# Mutating a minibinder against a Burkholderia replication initiator-like protein

The surface this binder covers is a patch of helices, strands and loops, where aliphatic and aromatic side chains lie among charged ones. It belongs to a Burkholderia protein resembling those that initiate plasmid replication, and the sequence shown may be just one domain.

Target sequence: MRITAQEFMEAYPQIDPKHAYVDLKKAAADLWECEVEWDDEKLERGKKVKVRRKVRWIYEEVDTHTPGWIELKFSPSIAPYLLGIEKEFTRYKLRHAADLRSMYSWRLLEMMAQYRDTGVLMIDYDEFCEAMGAPESCVKDAGQLRRRVIEPAVKELQEKNSLSIDWEAVKLAGRKITGFKFRFNKDPQGRLF

Starting binder, 89 residues: MSSSESDRERLRRFVSSFPFVAYAVLEAVESGESPEEVAERAKEIFFEIFKDEMSEEEAEELLREHEPLFSLLVFIIPRLIEEARRRRR

Here is the predicted structure of the unmutated complex.
């Protein structure tokens, strides 16, 4: 793969144009020292044997005495390695969504803990969204806020913390949602805190 | 263990995370995101990978120290993936 200083600069807008070739050379030198390691299987006399692979990214770098480009030749095992981890990336995205759900549960629990004496949390719409760290799409759409933030948080607290939680939207003139009210108590088998 | 050995372990972890960054970049480009949005998403994925190992400030310094290498990998890995997919067909 041949890479010009101009192509490198265009692909990553934060590269200083005055240093693009020098930065490209430095990056290639650093990558030359890099490896990937993973567990794999190999057939040995017809039996699967577990092995540890250790592979360099680059096996050859071609540089000119005239500034402007470099050429990198990648180890043959890099492409199979990259294709092999695609499923891990999909699983990472799914885990990230689950982590956000747990974050909402924790923030809701923290707010409710401040009102443990009464067992009632009343909060304005905008203040609730800010305290929960709700996405703009949920702030602008109360239905999305309910489905993606409130309901998952309440469900997780009920399941993991054995809380009894009832909640409702507070409406102005029976139509515009202006806030939320949460009523909560301890399950006889659980603790709020 | 010395701090320089701890730094080398963080660098090894940093390098091993690049394929995930590259898949995020490919997804963002295919969705029509601007270059600024693509760069920001790549940094977000990098920080997410390291959130349990270091503070956000430490991760920012590590990224700044190795920014040319980060940029090179964002450039090359998507191209390697597409070439590998083409060869499988």
């Amino acid at each position: 793969m041949r890479i010009t200083a101009q192509e490198f600069m265009e692909a990553y807008p934060q590269i200083d144009p005055k240093h693009a070739y020098v930065d490209l050379k430095k990056a290639a030198a650093d990558l030359w020292e890099c490896e990937v390691e993973w567990d794999d299987e190999k057939l040995e006399r017809g039996k699967k044997v577990k092995v540890r692979r250790k592979v360099r990214w680059i096996y050859e770098e071609v540089d000119t005495h005239t500034p402007g480009w470099i050429e990198l030749k990648f180890s043959p095992s890099i492409a199979p390695y990259l294709l092999g981890i695609e499923k891990e990336f999909t699983r990472y995205k799914l885990r990230h969504a689950a982590d956000l759900r747990s974050m909402y549960s924790w923030r809701l629990l923290e707010m409710m803990a401040q009102y443990r004496d009464t067992g009632v949390l009343m909060i304005d719409y905008d203040e609730f969204c800010e305290a929960m760290g709700a996405p703009e799409s949920c702030v602008k759409d109360a239905g999305q806020l309910r489905r993606r933030v409130i309901e998952p948080a309440v469900k997780e607290l009920q399941e993991k913390n054995s809380l009894s939680i009832d909640w409702e939207a507070v409406k102005l003139a029976g139509r515009k949602i202006t806030g939320f009210k949460f009523r909560f108590n301890k399950d006889p088998q659980g603790r709020l805190f | 263990m010395s701090s320089s050995e701890s730094d080398r372990e963080r660098l090894r972890r940093f390098v091993s995370s690049f394929p995930f960054v590259a898949y995020a970049v490919l997804e963002a480009v295919e969705s029509g995101e601007s270059p600024e949005e693509v760069a920001e998403r790549a940094k977000e994925i990098f920080f997410e990978i390291f959130k349990d190992e270091m503070s956000e400030e430490e991760a920012e310094e590590l990224l700044r120290e190795h920014e040319p290498l980060f940029s090179l990998l964002v450039f090359i890995i998507p191209r390697l993936i597409e070439e590998a997919r083409r060869r499988r067909r």

All structures and outcomes here are computed from predicted interfaces, not measured. Each variant is compared with the parent, the best design up to that point, which stays in place unless a variant comes out ahead. Mutations always refer to the binder, which has three helices.

## S71L + R85N

What happens when S71L and R85N are made in helix 3?

Result: The variant comes out about level in the prediction, and the starting design remains the parent. Leu71 keeps serine's contacts with target Phe8, Tyr12 and Ile15 and adds Gln14. Asn85 gives up arginine's salt bridge to target Glu86 and only grazes Leu83. These changes may offset each other, or both may matter little.

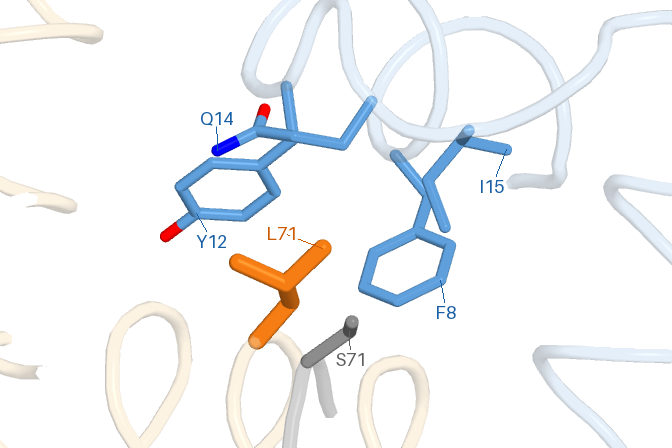
S71L beside target Phe8, Tyr12, Gln14 and Ile15, with the old side chain gray, the new one orange and target residues blue. Only one of the repeated predictions is pictured each time, with dashes for its possible hydrogen bonds; the text follows the consensus of the predictions, so the two can differ.

## F18M + E33L

How does the binder fare with F18M in helix 1 and E33L in the following loop?

Result: It comes out ahead in the prediction and becomes the parent. Neither position touches the target steadily, before or after. Elsewhere, binder Glu67 gains a hydrogen bond to target Tyr12, while binder Lys43 loses one to Gln14. The contacts do not explain the improvement, and neither mutation can be credited alone.

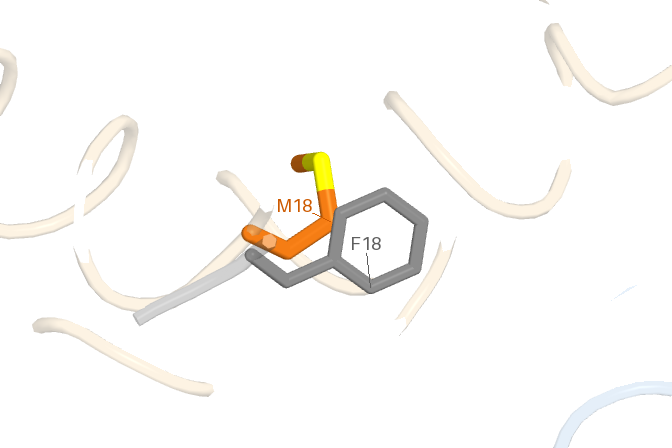
F18M, with no target residue close enough to be drawn.

## P35G + F75Y

What follows from P35G in helix 2 and F75Y in helix 3?

Result: The prediction puts variant and parent roughly level, so neither mutation is kept. Gly35 loses proline's faint contact with target Pro13. Tyr75 lies against target Ile3, Glu7 and Ala11 as phenylalanine does, and its hydroxyl adds a hydrogen bond to Glu7, with no evident net benefit for the pair.

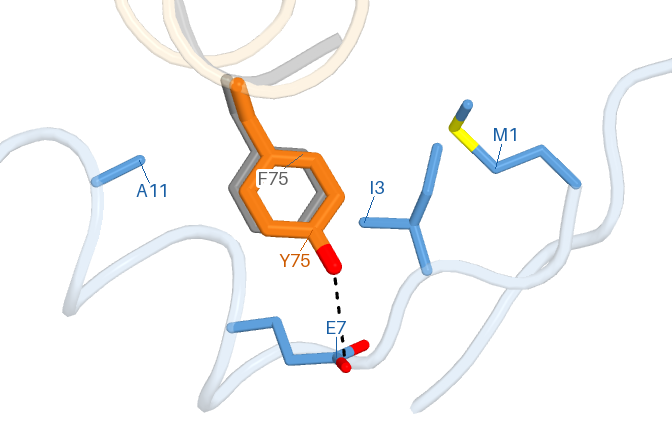
F75Y with target Met1, Ile3, Glu7 and Ala11.

## P19R + I77V

Where does P19R in helix 1, combined with I77V in helix 3, leave the design?

Result: This pair comes out behind in the prediction. Pro19 rests on target Leu82 and Ile85, whereas Arg19 keeps only Ile85. Val77 still reaches target Trp57 and Leu82, though with less bulk than isoleucine. Either a charge beside this nonpolar patch or looser packing could be the cost.

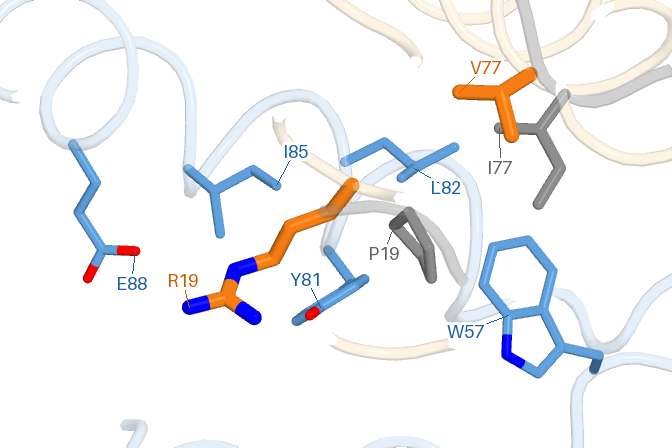
P19R and I77V with target Trp57, Tyr81, Leu82, Ile85 and Glu88.

## L69V + L73Y

What is the effect of L69V and L73Y, a turn apart in helix 3?

Result: The variant falls far behind in the prediction. Both parent leucines touch target Leu31. Val69 loses that contact, keeping Ala27 and meeting Asp30 instead. Tyr73 retains Leu31 and adds packing and a hydrogen bond with target Trp57. A shorter side chain next to a bulkier, more polar one probably fits this spot poorly, despite the new bond.

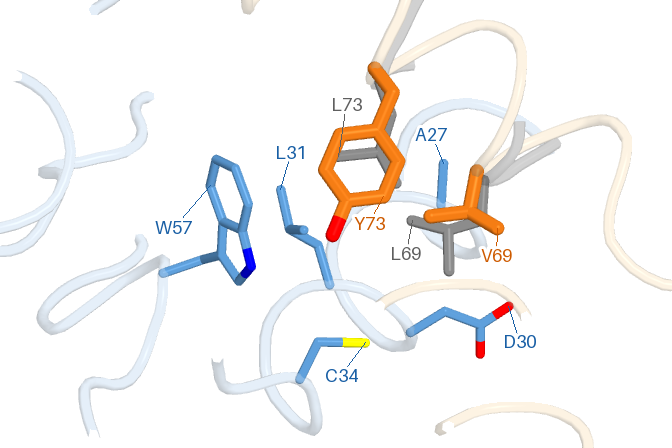
L69V and L73Y with target Ala27, Asp30, Leu31, Cys34 and Trp57.

## P19M + R88Y

How do P19M in helix 1 and R88Y in the binder's tail compare with the parent?

Result: They come out behind in the prediction. Met19 keeps target Leu82 and Ile85 and extends to Trp57 and Tyr81. Tyr88 settles against target Pro80 and Leu83, where arginine only brushes Leu83. The added contacts do not account for the setback; one possibility is that proline's rigid ring helps shape helix 1.

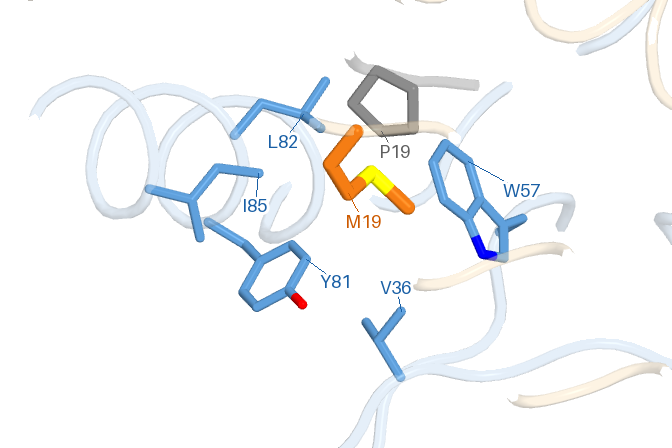
P19M with target Val36, Trp57, Tyr81, Leu82 and Ile85.

## L69Q + L72H

What do L69Q and L72H do in helix 3?

Result: In the prediction, this variant ends up far behind. Gln69 trades leucine's contacts with target Ala27 and Leu31 for Asp30. His72 keeps target Ala27 and adds Phe8, while binder Ala39 and Glu67 lose touch with target Tyr12. Polar side chains pay to shed water, and this largely nonpolar surface probably offers little in return.

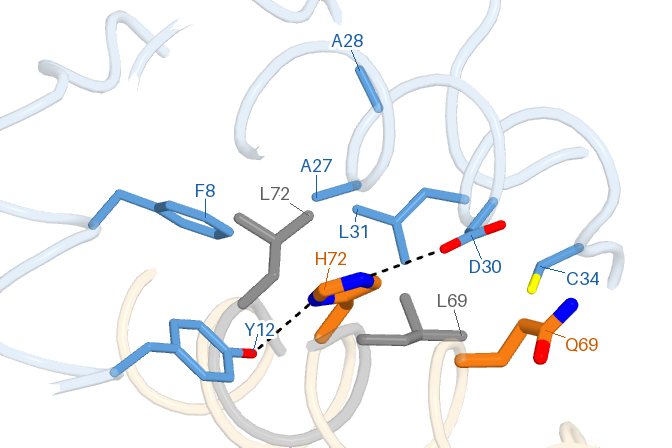
L69Q and L72H with target Phe8, Tyr12, Ala27, Asp30 and Leu31 among the residues shown.

## V15L + F20L

How does helix 1 respond to V15L and F20L?

Result: The design comes out behind its parent in the prediction. Leu15 keeps target Cys34 but loses valine's contact with Trp57. Leu20 holds on to target Ile85, Glu88 and Phe89 but misses Tyr92, which phenylalanine reaches. Both mutations preserve hydrophobic character, so shape is the likelier problem.

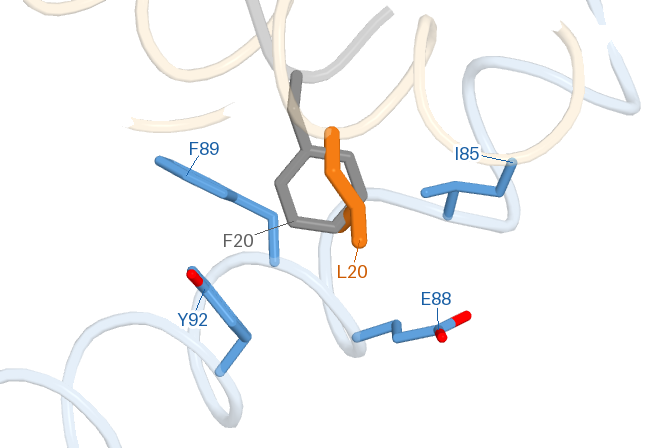
F20L with target Ile85, Glu88, Phe89 and Tyr92.

## Y23H + A39V

What comes of Y23H in helix 1 together with A39V in helix 2?

Result: The prediction places the pair behind. Tyr23 hydrogen-bonds to the backbone of target Leu82 and lies against Ile85, Glu86 and Phe89. The shorter His23 loses both the bond and Ile85. Val39 touches target Tyr12 just as alanine does, so the visible losses point toward position 23, without isolating it.

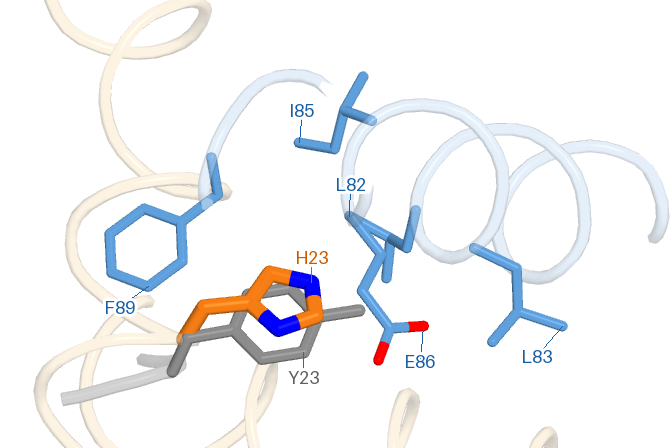
Y23H with target Leu82, Leu83, Ile85, Glu86 and Phe89.

## L80M + R85S

What happens with L80M and R85S late in helix 3?

Result: This variant, too, comes out behind in the prediction. Met80 keeps target Phe74 and Leu82 but exchanges Met1 for Ile78. Ser85 cannot form arginine's salt bridge to target Glu86. That bridge also disappears in the level S71L + R85N variant, so altered packing at position 80 may contribute here.

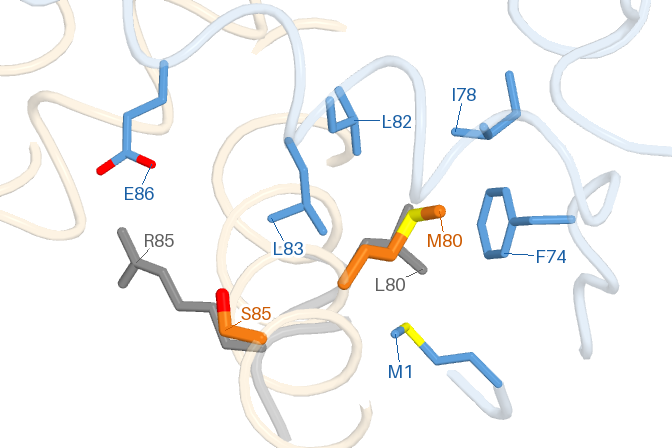
L80M and R85S with target Met1, Phe74, Ile78, Leu82, Leu83 and Glu86.

## I81M + R85I

How does the combination of I81M and R85I in helix 3 perform?

Result: It trails the parent in the prediction. Met81 touches target Leu82 as isoleucine does, while binder Ile85 loses the salt bridge to target Glu86 and only skims Leu83. Binder Ala39 and Leu69 also slip off target Tyr12 and Ala27, respectively. These scattered losses may add up, but no single cause stands out.

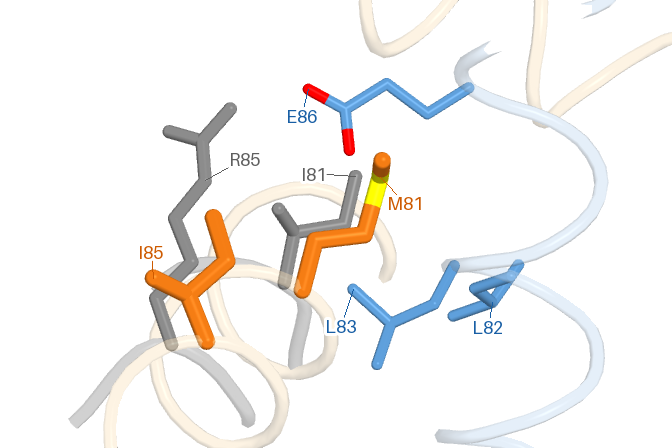
I81M and R85I with target Leu82, Leu83 and Glu86.

## L69K + L80I

What follows when helix 3 carries L69K and L80I?

Result: The variant lands behind in the prediction, and the binder shifts on the target. Lys69 keeps target Leu31 and meets Asp30 and Cys34, but leaves Ala27 and forms no salt bridge. Ile80 gains target Ile78 and Ala79 while losing Met1. Helix 1 loses contacts with target Cys34, Trp57 and Leu82, suggesting that the disturbance spreads beyond the mutated sites.

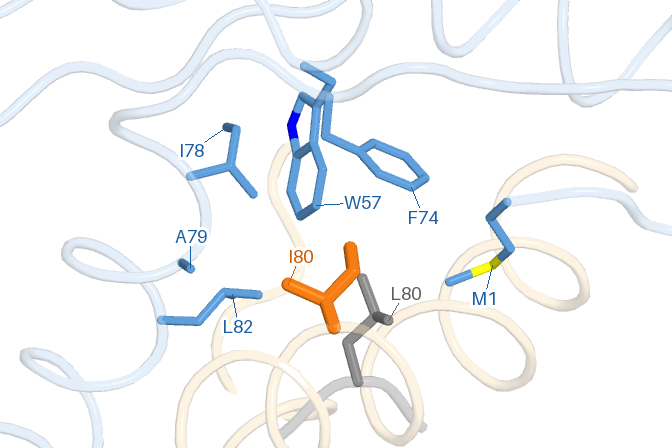
L80I with target Met1, Trp57, Phe74, Ile78, Ala79 and Leu82.

## P19E + F75Y

Where do P19E in helix 1 and F75Y in helix 3 leave the binder?

Result: Together they come out behind in the prediction. Glu19 keeps target Leu82 and Ile85 and hydrogen-bonds to Tyr81. Tyr75 adds target Met1 but this time makes no hydrogen bond to Glu7. Since F75Y also appears in a level variant, suspicion falls on P19E. Charged and nonpolar replacements alike accompany setbacks here, which suggests that proline itself is useful.

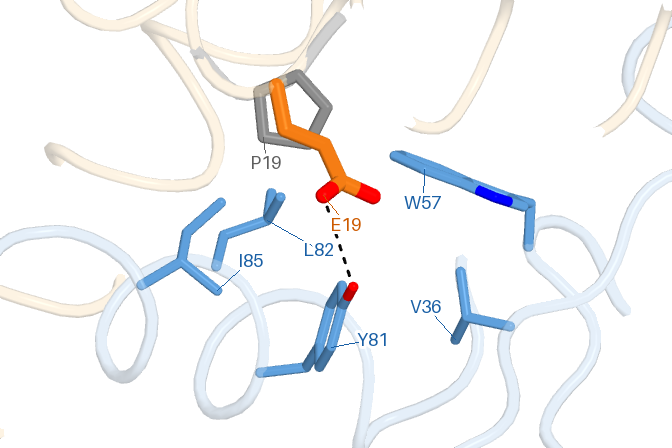
P19E with target Val36, Trp57, Tyr81, Leu82 and Ile85.

## L73V + I76L

What is the outcome of L73V and I76L in the middle of helix 3?

Result: The prediction leaves this design far behind. Val73 loses leucine's contact with target Leu31 and finds no steady replacement. Leu76 touches the same target residues as isoleucine: Met1, Ile3 and Phe74. A gap at position 73 is a plausible cause, although the different branching at 76 could also spoil the fit.

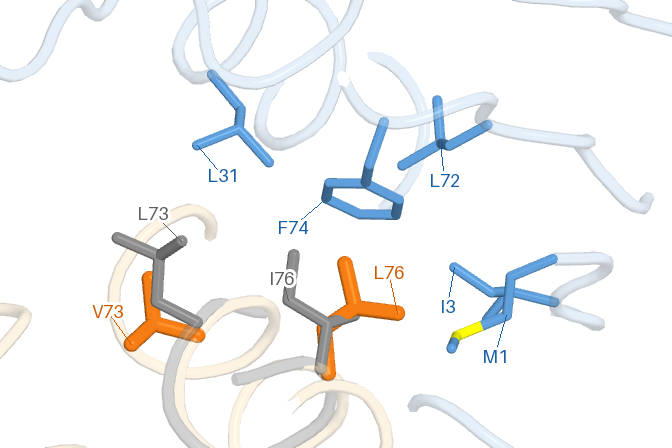
L73V and I76L with target Met1, Ile3, Leu31, Leu72 and Phe74.

## L69F + L72M

How does helix 3 fare with L69F and L72M?

Result: The variant comes out behind in the prediction, with a shifted pose. Phe69 keeps target Leu31 but trades Ala27 for Asp30 and Cys34. Met72 reaches beyond target Ala27 to Phe8, Leu24, Ala28 and the target's own Leu72. Meanwhile binder Phe20 loses target Glu88 and Tyr92. The larger or longer side chains may fill space locally at the price of displacing helix 1.

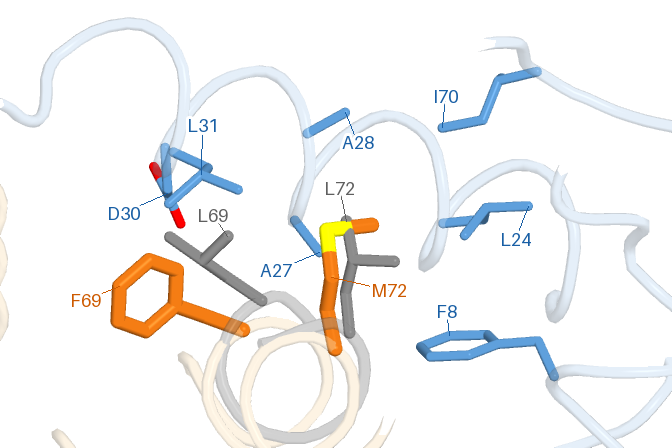
L69F and L72M with target Phe8, Leu24, Ala27, Asp30 and Leu31 among the residues shown, the old binder overlaid on the new pose.

## L11R + A39L

What do L11R in helix 1 and A39L in helix 2 bring?

Result: This pair comes out ahead in the prediction and becomes the parent, retaining F18M + E33L. Where Leu11 only rests against target Asp30 and Cys34, Arg11 forms a salt bridge with Asp30 and touches Glu33 and Cys34. Leu39 takes over alanine's contact with target Tyr12.

The pose shifts too. Binder Met18, Pro19 and Ala22 gain target Trp57, Tyr81 and Leu82, respectively, while binder Tyr23 loses its hydrogen bond to the Leu82 backbone. A positive charge suits this acidic edge, but the gain could also come from Leu39 or the new seating.

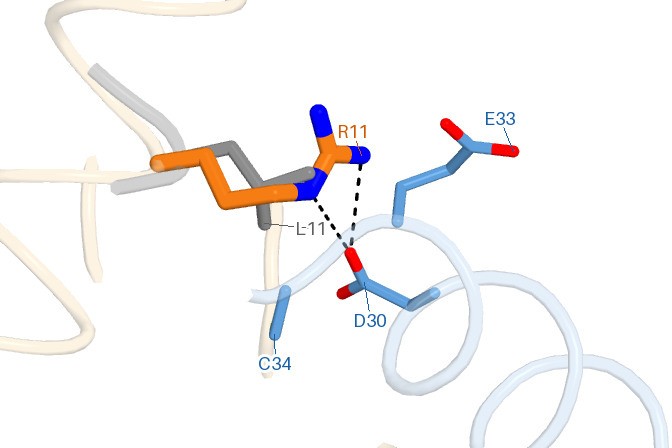
L11R with target Asp30, Glu33 and Cys34, the old binder overlaid on the new pose.

## R11K + K51Y

What happens with R11K in helix 1 and K51Y in helix 2?

Result: The variant comes out behind its parent in the prediction. Lys11 keeps the salt bridge to target Asp30 but loses Glu33 and Cys34. Lys51 only grazes target Arg148, whereas Tyr51 lies against Leu100, Pro135, Cys138 and Arg148, with hydrogen bonds to Tyr104 and, through backbone, Ser137. The pose moves again, and binder Met18 and Ala22 lose target Trp57 and Leu82. The new patch may not repay what helix 1 gives up.

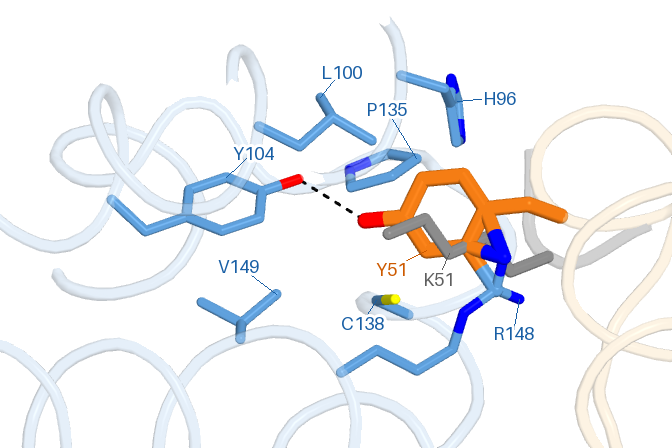
K51Y with target Leu100, Tyr104, Pro135, Cys138 and Arg148 among the residues shown, the old binder overlaid on the new pose.

## What this target wants from a binder

The best design carries L11R + F18M + E33L + A39L. It comes out far ahead of the starting design in the prediction, and its interface is modelled with confidence.

Final binder: MSSSESDRERRRRFVSSMPFVAYAVLEAVESGLSPEEVLERAKEIFFEIFKDEMSEEEAEELLREHEPLFSLLVFIIPRLIEEARRRRR

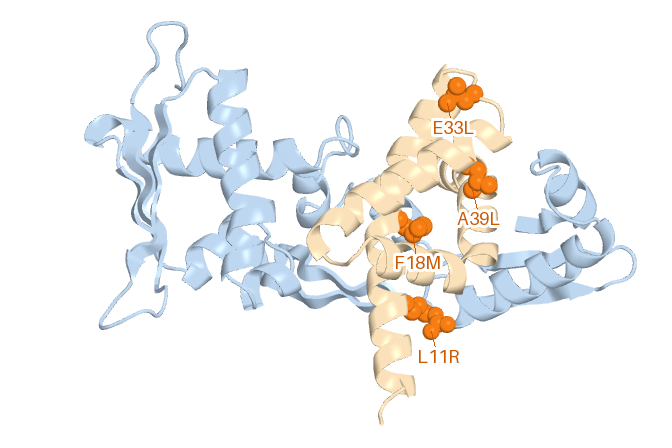
The whole final complex, with the target pale blue, the binder pale orange and side chains that differ from the start as orange spheres.

The predictions favor a closely fitted hydrophobic face on helix 3. Binder Leu69, Leu72 and Leu73 cover target Phe8, Ala27, Leu31 and Trp57, while Ile76 and Leu80 meet target Met1 and Phe74. Position 75 suits an aromatic ring near target Ala11 and Tyr12.

On helix 1, they favor binder Val15, Met18 and Pro19 against target Trp57, Tyr81 and Leu82, with Phe20 reaching Tyr92. On helix 2, binder Leu39 lies on target Tyr12. Complementary charges line the edges, pairing binder Arg11, Glu48 and Arg79 with target Asp30, Arg101 and Glu7, respectively.

Because mutations come in pairs, preferences at single positions remain inferences. The predictions argue against polar replacements at 69 and 72, resizing the leucines at 69 and 73, and replacing Pro19. Extra contacts and hydrogen bonds are not enough by themselves, especially when packing elsewhere is lost.